Designing a helical minibinder against a DUF177 protein

The target is a DUF177 domain-containing protein from the PVC group of bacteria, and the sequence used may be just one domain of it.

Target sequence: MSGEEAKLLVDVARLAPEGEELTGEADIIDLDEEFVKPFGGVRYRLKAQLFGNELLVRGHLEQDFTLVCSRCDRDFDTTISVDDFTVSCEVPANAENVDLTTDARECIILALPSYPLCDEACPGLPQRKEVPEDDRWNALDGLKV

Starting binder, 63 residues: NSSEEEEFEKYMEILKRLAEILSPEEFKKAFREILKETGLPRRYRFELYRFYLEWIKRRRRRN

A model of the two together, with the target as the first chain:
């Protein structure tokens, strides 16, 4: 609603004593470039618990990306998942919310593979067959593959 | 190609130097301009981008 970025907030002022499960989606990834393109928001399922003044948040994050395969150069869609997202922070006594946006964003970005592969068994760039000495198999006019 | 590989190596060295001397915001801008202007094949641009992605990760990593 605001003109600002979406945020991932924990309402610590109203957090149940036993903690709460937080699920949702937030469009918080700030990296969108030729070789790394997010789509959709970060999906999260987190448990937030307050122990005295210490907030502990643990759980799962995932984000869809279109990445580029390091072996064959094809674009491919994949989901980057983190099952062990964890934040522990001290909460000021009068705080309404704790903002996890930066922590979640950084967690996902740090999980991006440095050498993405479209398939673990990717054979690499396809070998383009040059014109064989007999190309009559290719009945199509002038086109070679 | 030997010529393209040579040009790639020059850009990689430039990026390494710039990453050391520029502020993070200046380096981001420099990287974007370099990637737009290189004329290198996609595979070499991807190698430059891998360097940049690792630089991003280092800045964001908390020890």
């Amino acid at each position: 609603m605001s003109g600002e970025e979406a945020k991932l907030l924990v309402d610590v002022a109203r957090l149940a004593p036993e903690g709460e499960e937080l699920t949702g989606e937030a469009d918080i990834i700030d990296l969108d470039e030729e070789f790394v393109k997010p789509f959709g928001g970060v999906r999260y399922r987190l448990k937030a618990q307050l122990f005295g003044n210490e907030l502990l948040v643990r759980g799962h994050l995932e984000q869809d990306f279109t990445l580029v395969c390091s072996r064959c150069d094809r674009d491919f869609d994949t989901t980057i998942s983190v099952d062990d997202f964890t934040v522990s922070c001290e909460v000021p006594a009068n705080a309404e919310n704790v903002d996890l946006t930066t922590d979640a964003r950084e967690c996902i970005i740090l999980a991006l593979p440095s050498y993405p592969l479209c398939d673990e068994a990717c054979p690499g760039l396809p070998q383009r067959k040059e014109v064989p000495e007999d190309d009559r198999w290719n009945a199509l006019d002038g086109l070679k593959v | 190609n030997s010529s393209e590989e040579e040009e790639f190596e020059k850009y990689m060295e430039i990026l390494k130097r710039l990453a050391e001397i520029l502020s993070p915001e200046e380096f981001k801008k420099a990287f974007r301009e370099i990637l737009k202007e290189t004329g290198l094949p996609r595979r070499y641009r991807f190698e430059l981008y891998r360097f940049y992605l690792e630089w991003i990760k280092r800045r964001r990593r908390r020890n």

The site combines an acidic loop bearing Phe35 and Val36, a strand-and-loop segment from Val68 to Asp75, and a helix carrying Glu106 and Leu110 that runs into the Leu112–Pro116 loop. The binder meets it mainly with its third helix. All structures here are models, and computation, not experiment, decides whether a change helps, hurts or leaves binding alone. Each variant is compared with the parent sequence, the best design up to that point. Substitutions always refer to the binder.

1. The first variant combines L35M, E54K and K57V. Binder Leu35 only grazes target Glu34, Glu54 hydrogen-bonds to target Ser114, and Lys57 touches target Leu110 and the Leu112 backbone. The predicted affinity exceeds that of the starting design, and all three substitutions are carried forward. In a shifted pose, Met35 meets target Phe35, Lys54 lies against target Leu110, and Val57 against target Glu106 and Leu110. Binder Arg43 also engages target Ser70 and Asp73. Better nonpolar contact and one less carboxylate facing an acidic target may both help, though no substitution is isolated.

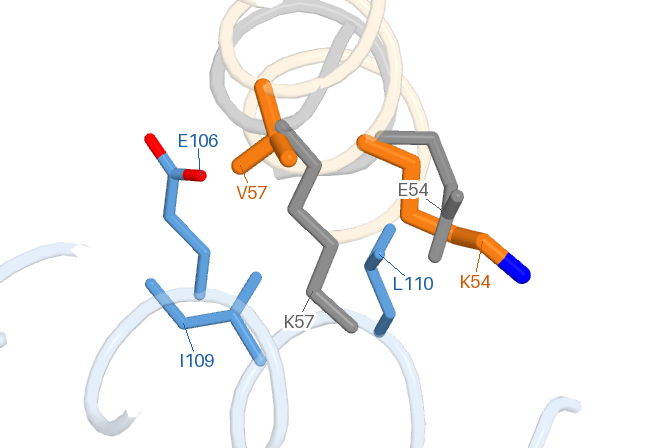
K57V and E54K near target Glu106, Ile109 and Leu110, with the old binder laid onto the new pose; old side chains are gray, new ones orange and target residues blue. Only one of the repeated predictions is pictured each time, with dashes for its possible hydrogen bonds; a bond that most other predictions lack is treated as absent in the text.

2. R50I and K54L replace Arg50, which bonds to the target's Leu112 backbone and touches Pro113 and Ser114, and Lys54, which rests on target Leu110. This variant is predicted to perform worse than the parent sequence. Ile50 reaches target Leu112, and Leu54 covers target Glu106, Ile109 and Leu110, but the pose moves. Binder Arg42 and Arg43 lose their salt bridges to target Glu34 and Asp73 respectively, which may outweigh the added hydrophobic contact.

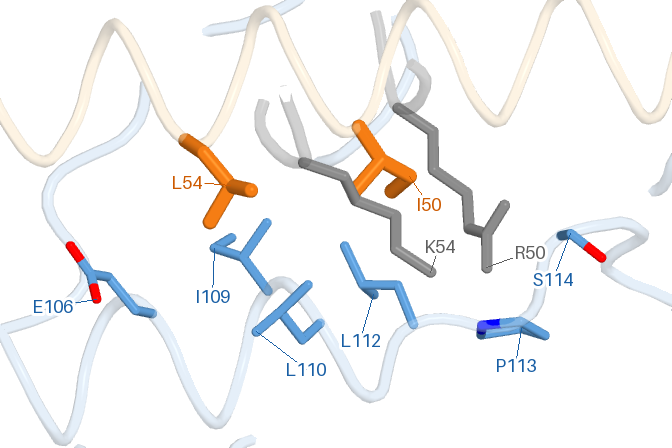
R50I and K54L with target Glu106, Ile109, Leu110 and Leu112–Ser114.

3. R43F alone replaces an arginine that touches target Ser70 and holds target Asp73 by a salt bridge and a backbone hydrogen bond. Here the substitution sharply lowers predicted binding, and the binder cannot be placed reliably. A phenyl ring cannot pair with a carboxylate and probably suits this polar pocket poorly.

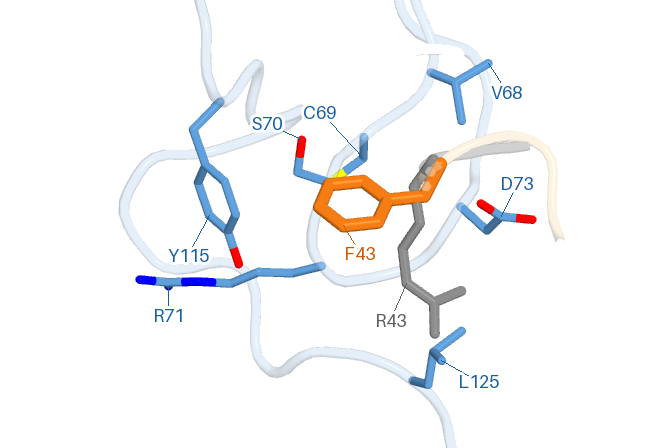
R43F, laid onto the parent's pose, near target Ser70, Arg71 and Asp73.

4. R45E and R60Q alter two more arginines. Arg45 pairs with target Glu34 and leans on target Phe35, while Arg60 pairs with target Glu106 and touches target Thr102. The modelled affinity trails the parent's by a wide margin, with no dependable binding geometry. Removing both positive charges and putting an acid near target Glu34 is a plausible cause, but the two effects cannot be separated.

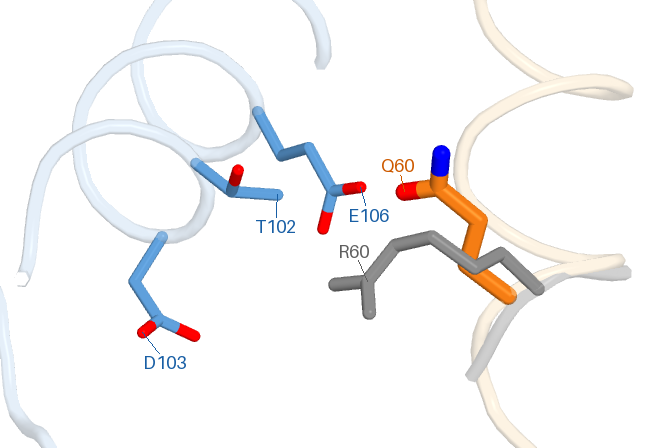
R60Q, laid onto the parent's pose, beside target Thr102, Asp103 and Glu106.

5. E47N changes a glutamate with no stable target contact. The variant is predicted to perform better and becomes the parent sequence. Asn47 hydrogen-bonds to the backbone of target Ser114. Unlike a carboxylate, its amide can donate a hydrogen bond, and shedding negative charge probably helps against this acidic protein.

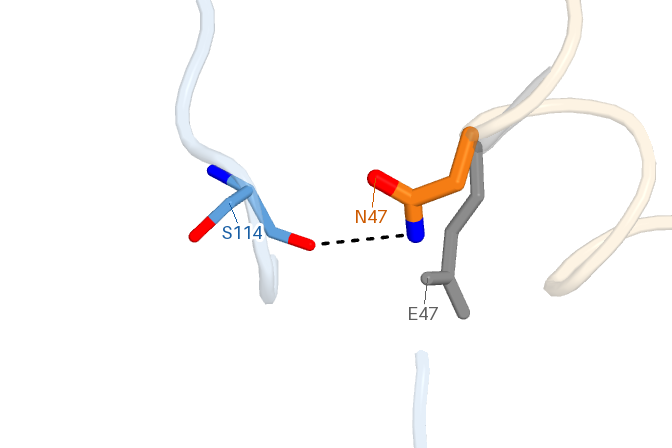
E47N beside target Ser114.

6. F46M and K54H come next. Phe46 sits against target Phe35, Val36 and Pro116, and Lys54 against target Leu110. Together they lower predicted binding. Met46 keeps the ring's partners and adds target Leu67 and Val68, while His54 still touches target Leu110, so the contacts do not explain the decline. Losing the lysine's charge is one possibility.

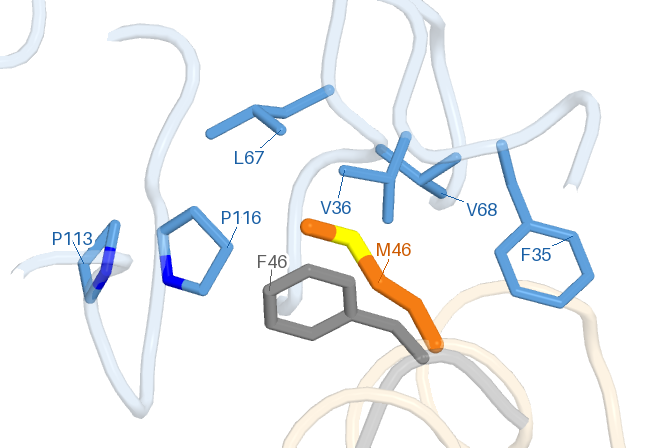
F46M among target Phe35, Val36, Leu67, Val68 and Pro116.

7. F46Y and R50K are conservative changes to the same phenylalanine and to the arginine lying along target Leu112–Ser114. The computed affinity roughly equals that of the parent sequence, which is retained. Tyr46 adds a hydrogen bond to the target's Pro113 backbone, and Lys50 keeps the one to Leu112. Binder Asn47 loses its bond to target Ser114, so gain and loss may cancel.

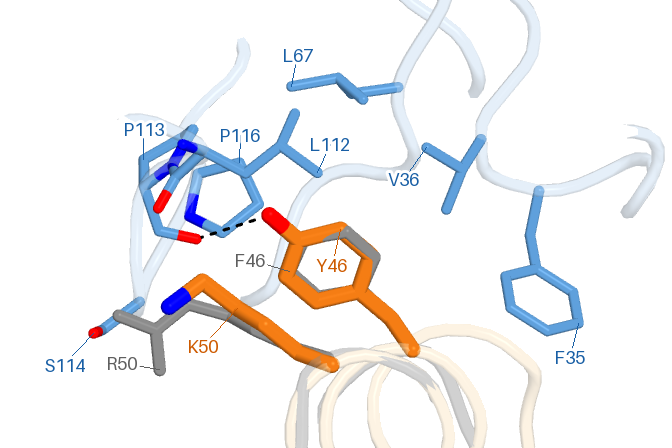
F46Y and R50K with target Phe35, Val36, Leu112–Ser114 and Pro116.

8. M35R, F46Y and Y49R all involve residues touching target Phe35. Tyr49 also contacts target Glu33 and Val36 and hydrogen-bonds to target Asp32. The variant is predicted to perform on par with the parent and is not kept. The pose shifts, Arg49 forms a salt bridge with target Glu33, and Tyr46 again bonds to the target's Pro113 backbone, while Arg35 hardly reaches the target. New polar contacts seem to offset reduced packing around target Phe35.

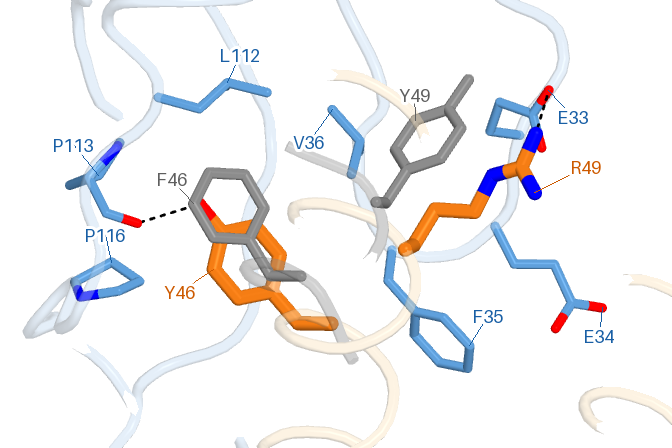
F46Y and Y49R near target Glu33, Phe35, Val36 and Pro113.

9. R42N and R43E replace neighbouring arginines. Arg42 pairs with target Glu34, Asp73 and Asp75 and touches target Phe35 and Val68, while Arg43 also pairs with target Asp73. Here predicted binding falls steeply, and no reliable complex emerges. The acidic cluster loses its counter-charges and would face a glutamate, which probably repels it.

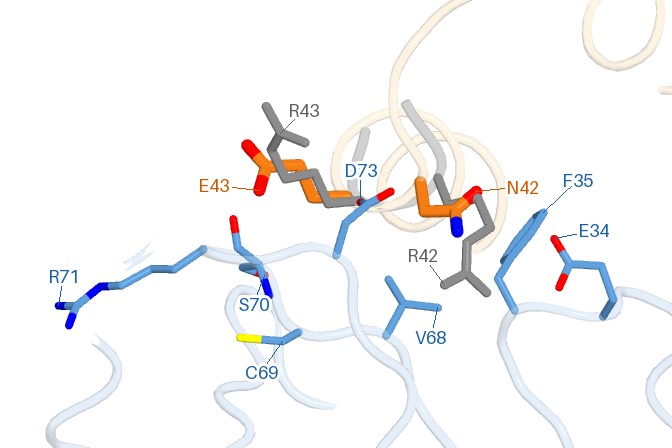
R42N and R43E, laid onto the parent's pose, near target Glu34, Val68, Ser70 and Asp73.

10. R42F and F46L exchange that same Arg42 and the ring lying against target Phe35, Val36 and Pro116. The expected affinity falls far short of the parent's, again without a trustworthy pose. Arg43 remains, but a phenyl group now takes the place of a charge among the target's carboxylates. That is the likelier cause, although Leu46 may contribute.

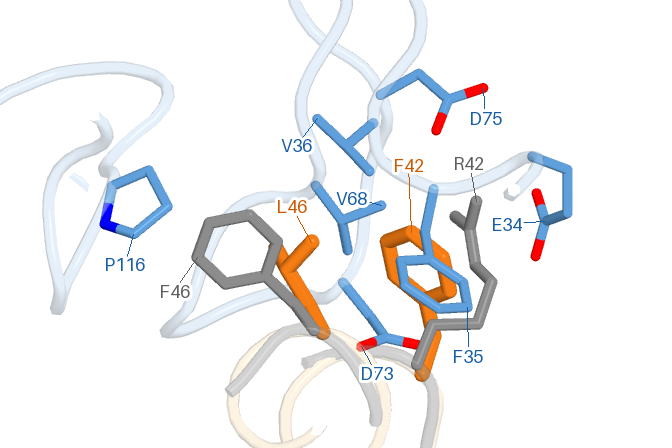
R42F and F46L, laid onto the parent's pose, with target Glu34, Phe35, Asp73, Asp75 and Pro116.

11. F46A and R50I remove the ring at 46 and the arginine bonded to the target's Leu112 backbone. The variant is predicted to outperform the parent sequence, and both substitutions are carried forward. Ala46 touches target Phe35 and Val68, and Ile50 takes over target Pro116. Binder Phe8 gains target Tyr115, and Arg43 adds contact with target Arg71 and Asp73, although Asn47 loses its bond to target Ser114. Smaller side chains may let the helix seat more closely. R50I was also in the weaker variant 2, so its effect may depend on the substitution accompanying it.

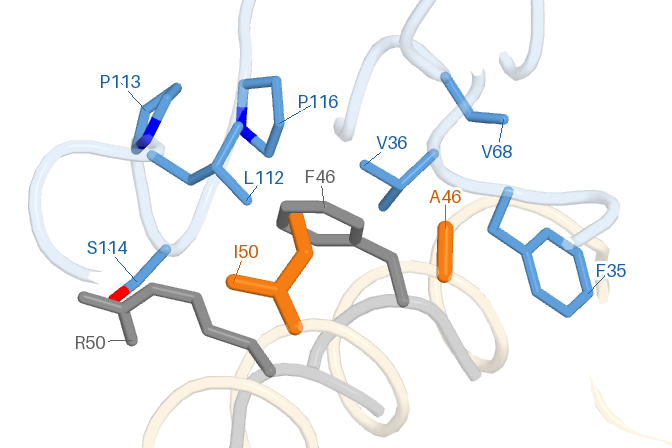
F46A and R50I with target Phe35, Val68, Leu112 and Pro116.

12. N1G changes the free N-terminal residue, and R58L an arginine touching target Leu110. They keep predicted binding steady, and the parent stands. Gly1 makes no lasting contact, while Leu58 preserves the one with target Leu110, suggesting that this contact needs no charge.

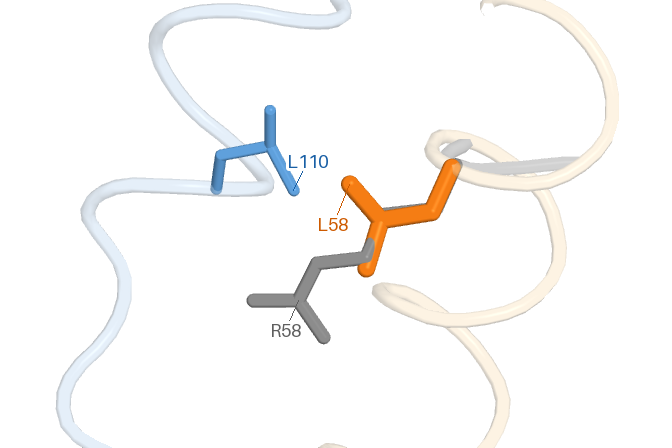
R58L beside target Leu110.

13. P24L and W55E change residues in the second and third helices, neither in steady contact with the target. The modelled affinity exceeds the parent's, so both are adopted. The new side chains also stay off the target, while binder Arg61 replaces Arg58 against target Leu110. The contacts offer no clear explanation, though an effect on the binder's own fold is possible.

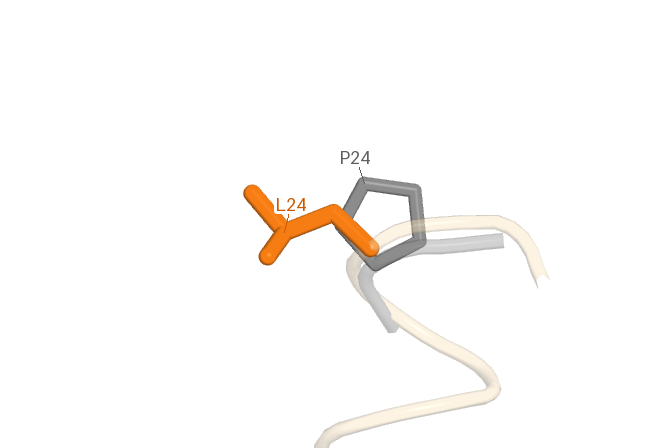
P24L, with no target residue close enough to be drawn.

14. S2P alters a serine at the start of the first helix that has no regular target partner. The variant is predicted to perform about as well as the parent, which stays. Pro2 makes no steady contact either, and proline is generally tolerated in a helix's first turn.

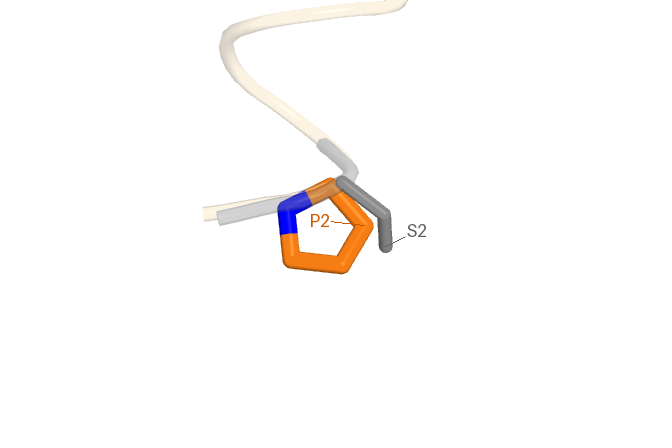
S2P, with the old binder laid onto the new pose and no target residue near enough to draw.

15. E6R and R58L replace Glu6, which is off the interface, and Arg58, which now only brushes target Leu110. Here computed binding holds steady, and neither is kept. Arg6 finds no partner, and Leu58 gains target Leu110 as binder Arg61 loses it, apparently an even trade. Positive charge added away from the site brings no evident benefit.

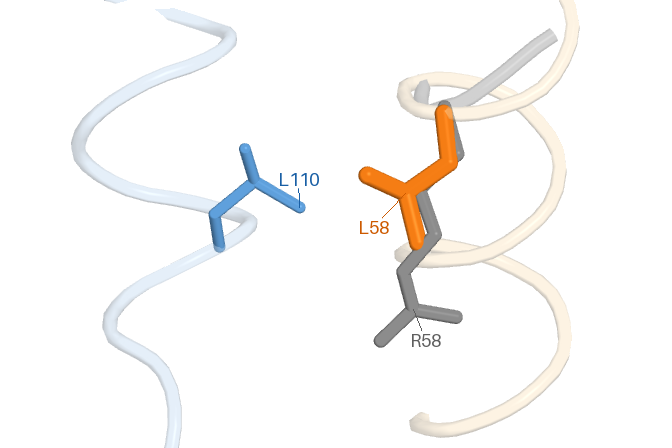
R58L next to target Leu110.

16. F8N and R42S remove the ring touching target Tyr115 and the arginine that contacts target Val68, the Asp73 backbone and the Asp75 carboxylate. The predicted affinity trails that of the parent sequence. Asn8 loses touch with the target, and Ser42 only skims target Phe35, Val68 and Asp73. Serine is short and uncharged, so the missing salt bridge probably matters, as may the lost aromatic contact.

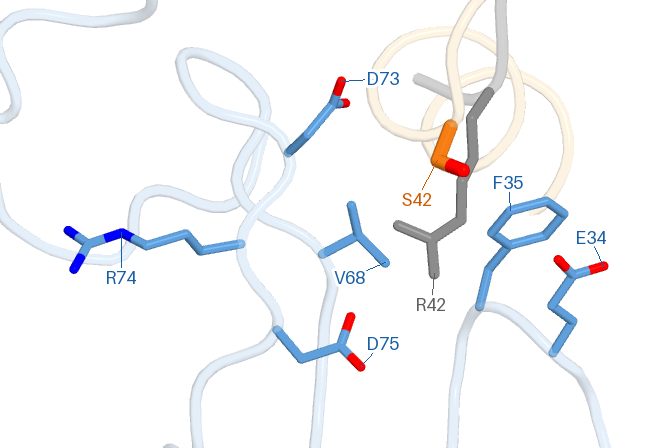
R42S near target Phe35, Val68, Asp73 and Asp75.

17. F8Y, R43Q and R45M change Phe8 on target Tyr115, Arg43 on target Ser70, Arg71 and Asp73, and Arg45 on target Phe35. This variant is predicted to perform worse than the parent. Gln43 still touches target Ser70 and Asp73, but without the salt bridge or backbone bond. Met45 keeps target Phe35, while binder Met35 loses it, and both Tyr8 and binder Asn47 lose target Tyr115. The missing charge at 43 is a likely contributor, in line with the other substitutions there.

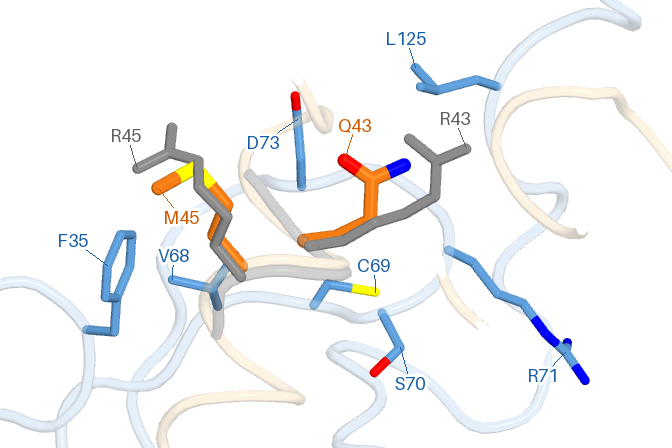
R43Q and R45M with target Phe35, Ser70, Arg71 and Asp73.

The best design overall is variant 13, which carries P24L, L35M, F46A, E47N, R50I, E54K, W55E and K57V. It is predicted to bind far better than the starting design, and its interface is modelled with confidence.

Final sequence: NSSEEEEFEKYMEILKRLAEILSLEEFKKAFREIMKETGLPRRYRANLYIFYLKEIVRRRRRN

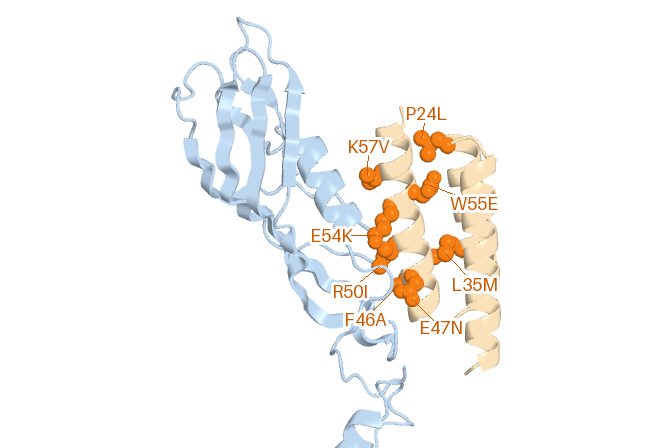
The final complex, with the target pale blue, the binder pale orange and side chains that differ from the start as orange spheres.

Above all, the predictions favor arginines at binder positions 42 and 43, facing target Asp75 and Asp73. Every variant that replaces either is predicted to bind worse, though only Arg43 is changed alone. Aromatic residues there, or an acid at 43 or 45, accompany the largest computed losses.

In the middle of the site, the models favor a small Ala46 paired with a nonpolar Ile50, covering target Phe35, Val68 and Pro116. Around them, binder Met35, Arg45, Tyr49 and Leu53 rest on the target's Leu31–Val36 loop, and Phe8 meets target Tyr115. A neutral amide is preferred to an acid at 47, where Asn47 finally bonds to target Ser70.

At the far end, the favored design uses Val57 against target Ile109 and Leu110, Lys54 to bond to target Leu112 and Ser114, and Arg60 and Arg61 to pair with target Glu106. Both variants that give up Lys54 fare worse in prediction, albeit alongside other changes. The changes tried at positions 1, 2, 6 and 58 appear to matter little. Overall, the predictions favor a compact nonpolar face with positive charge at both ends, and argue against trading its salt bridges for extra hydrophobic contact.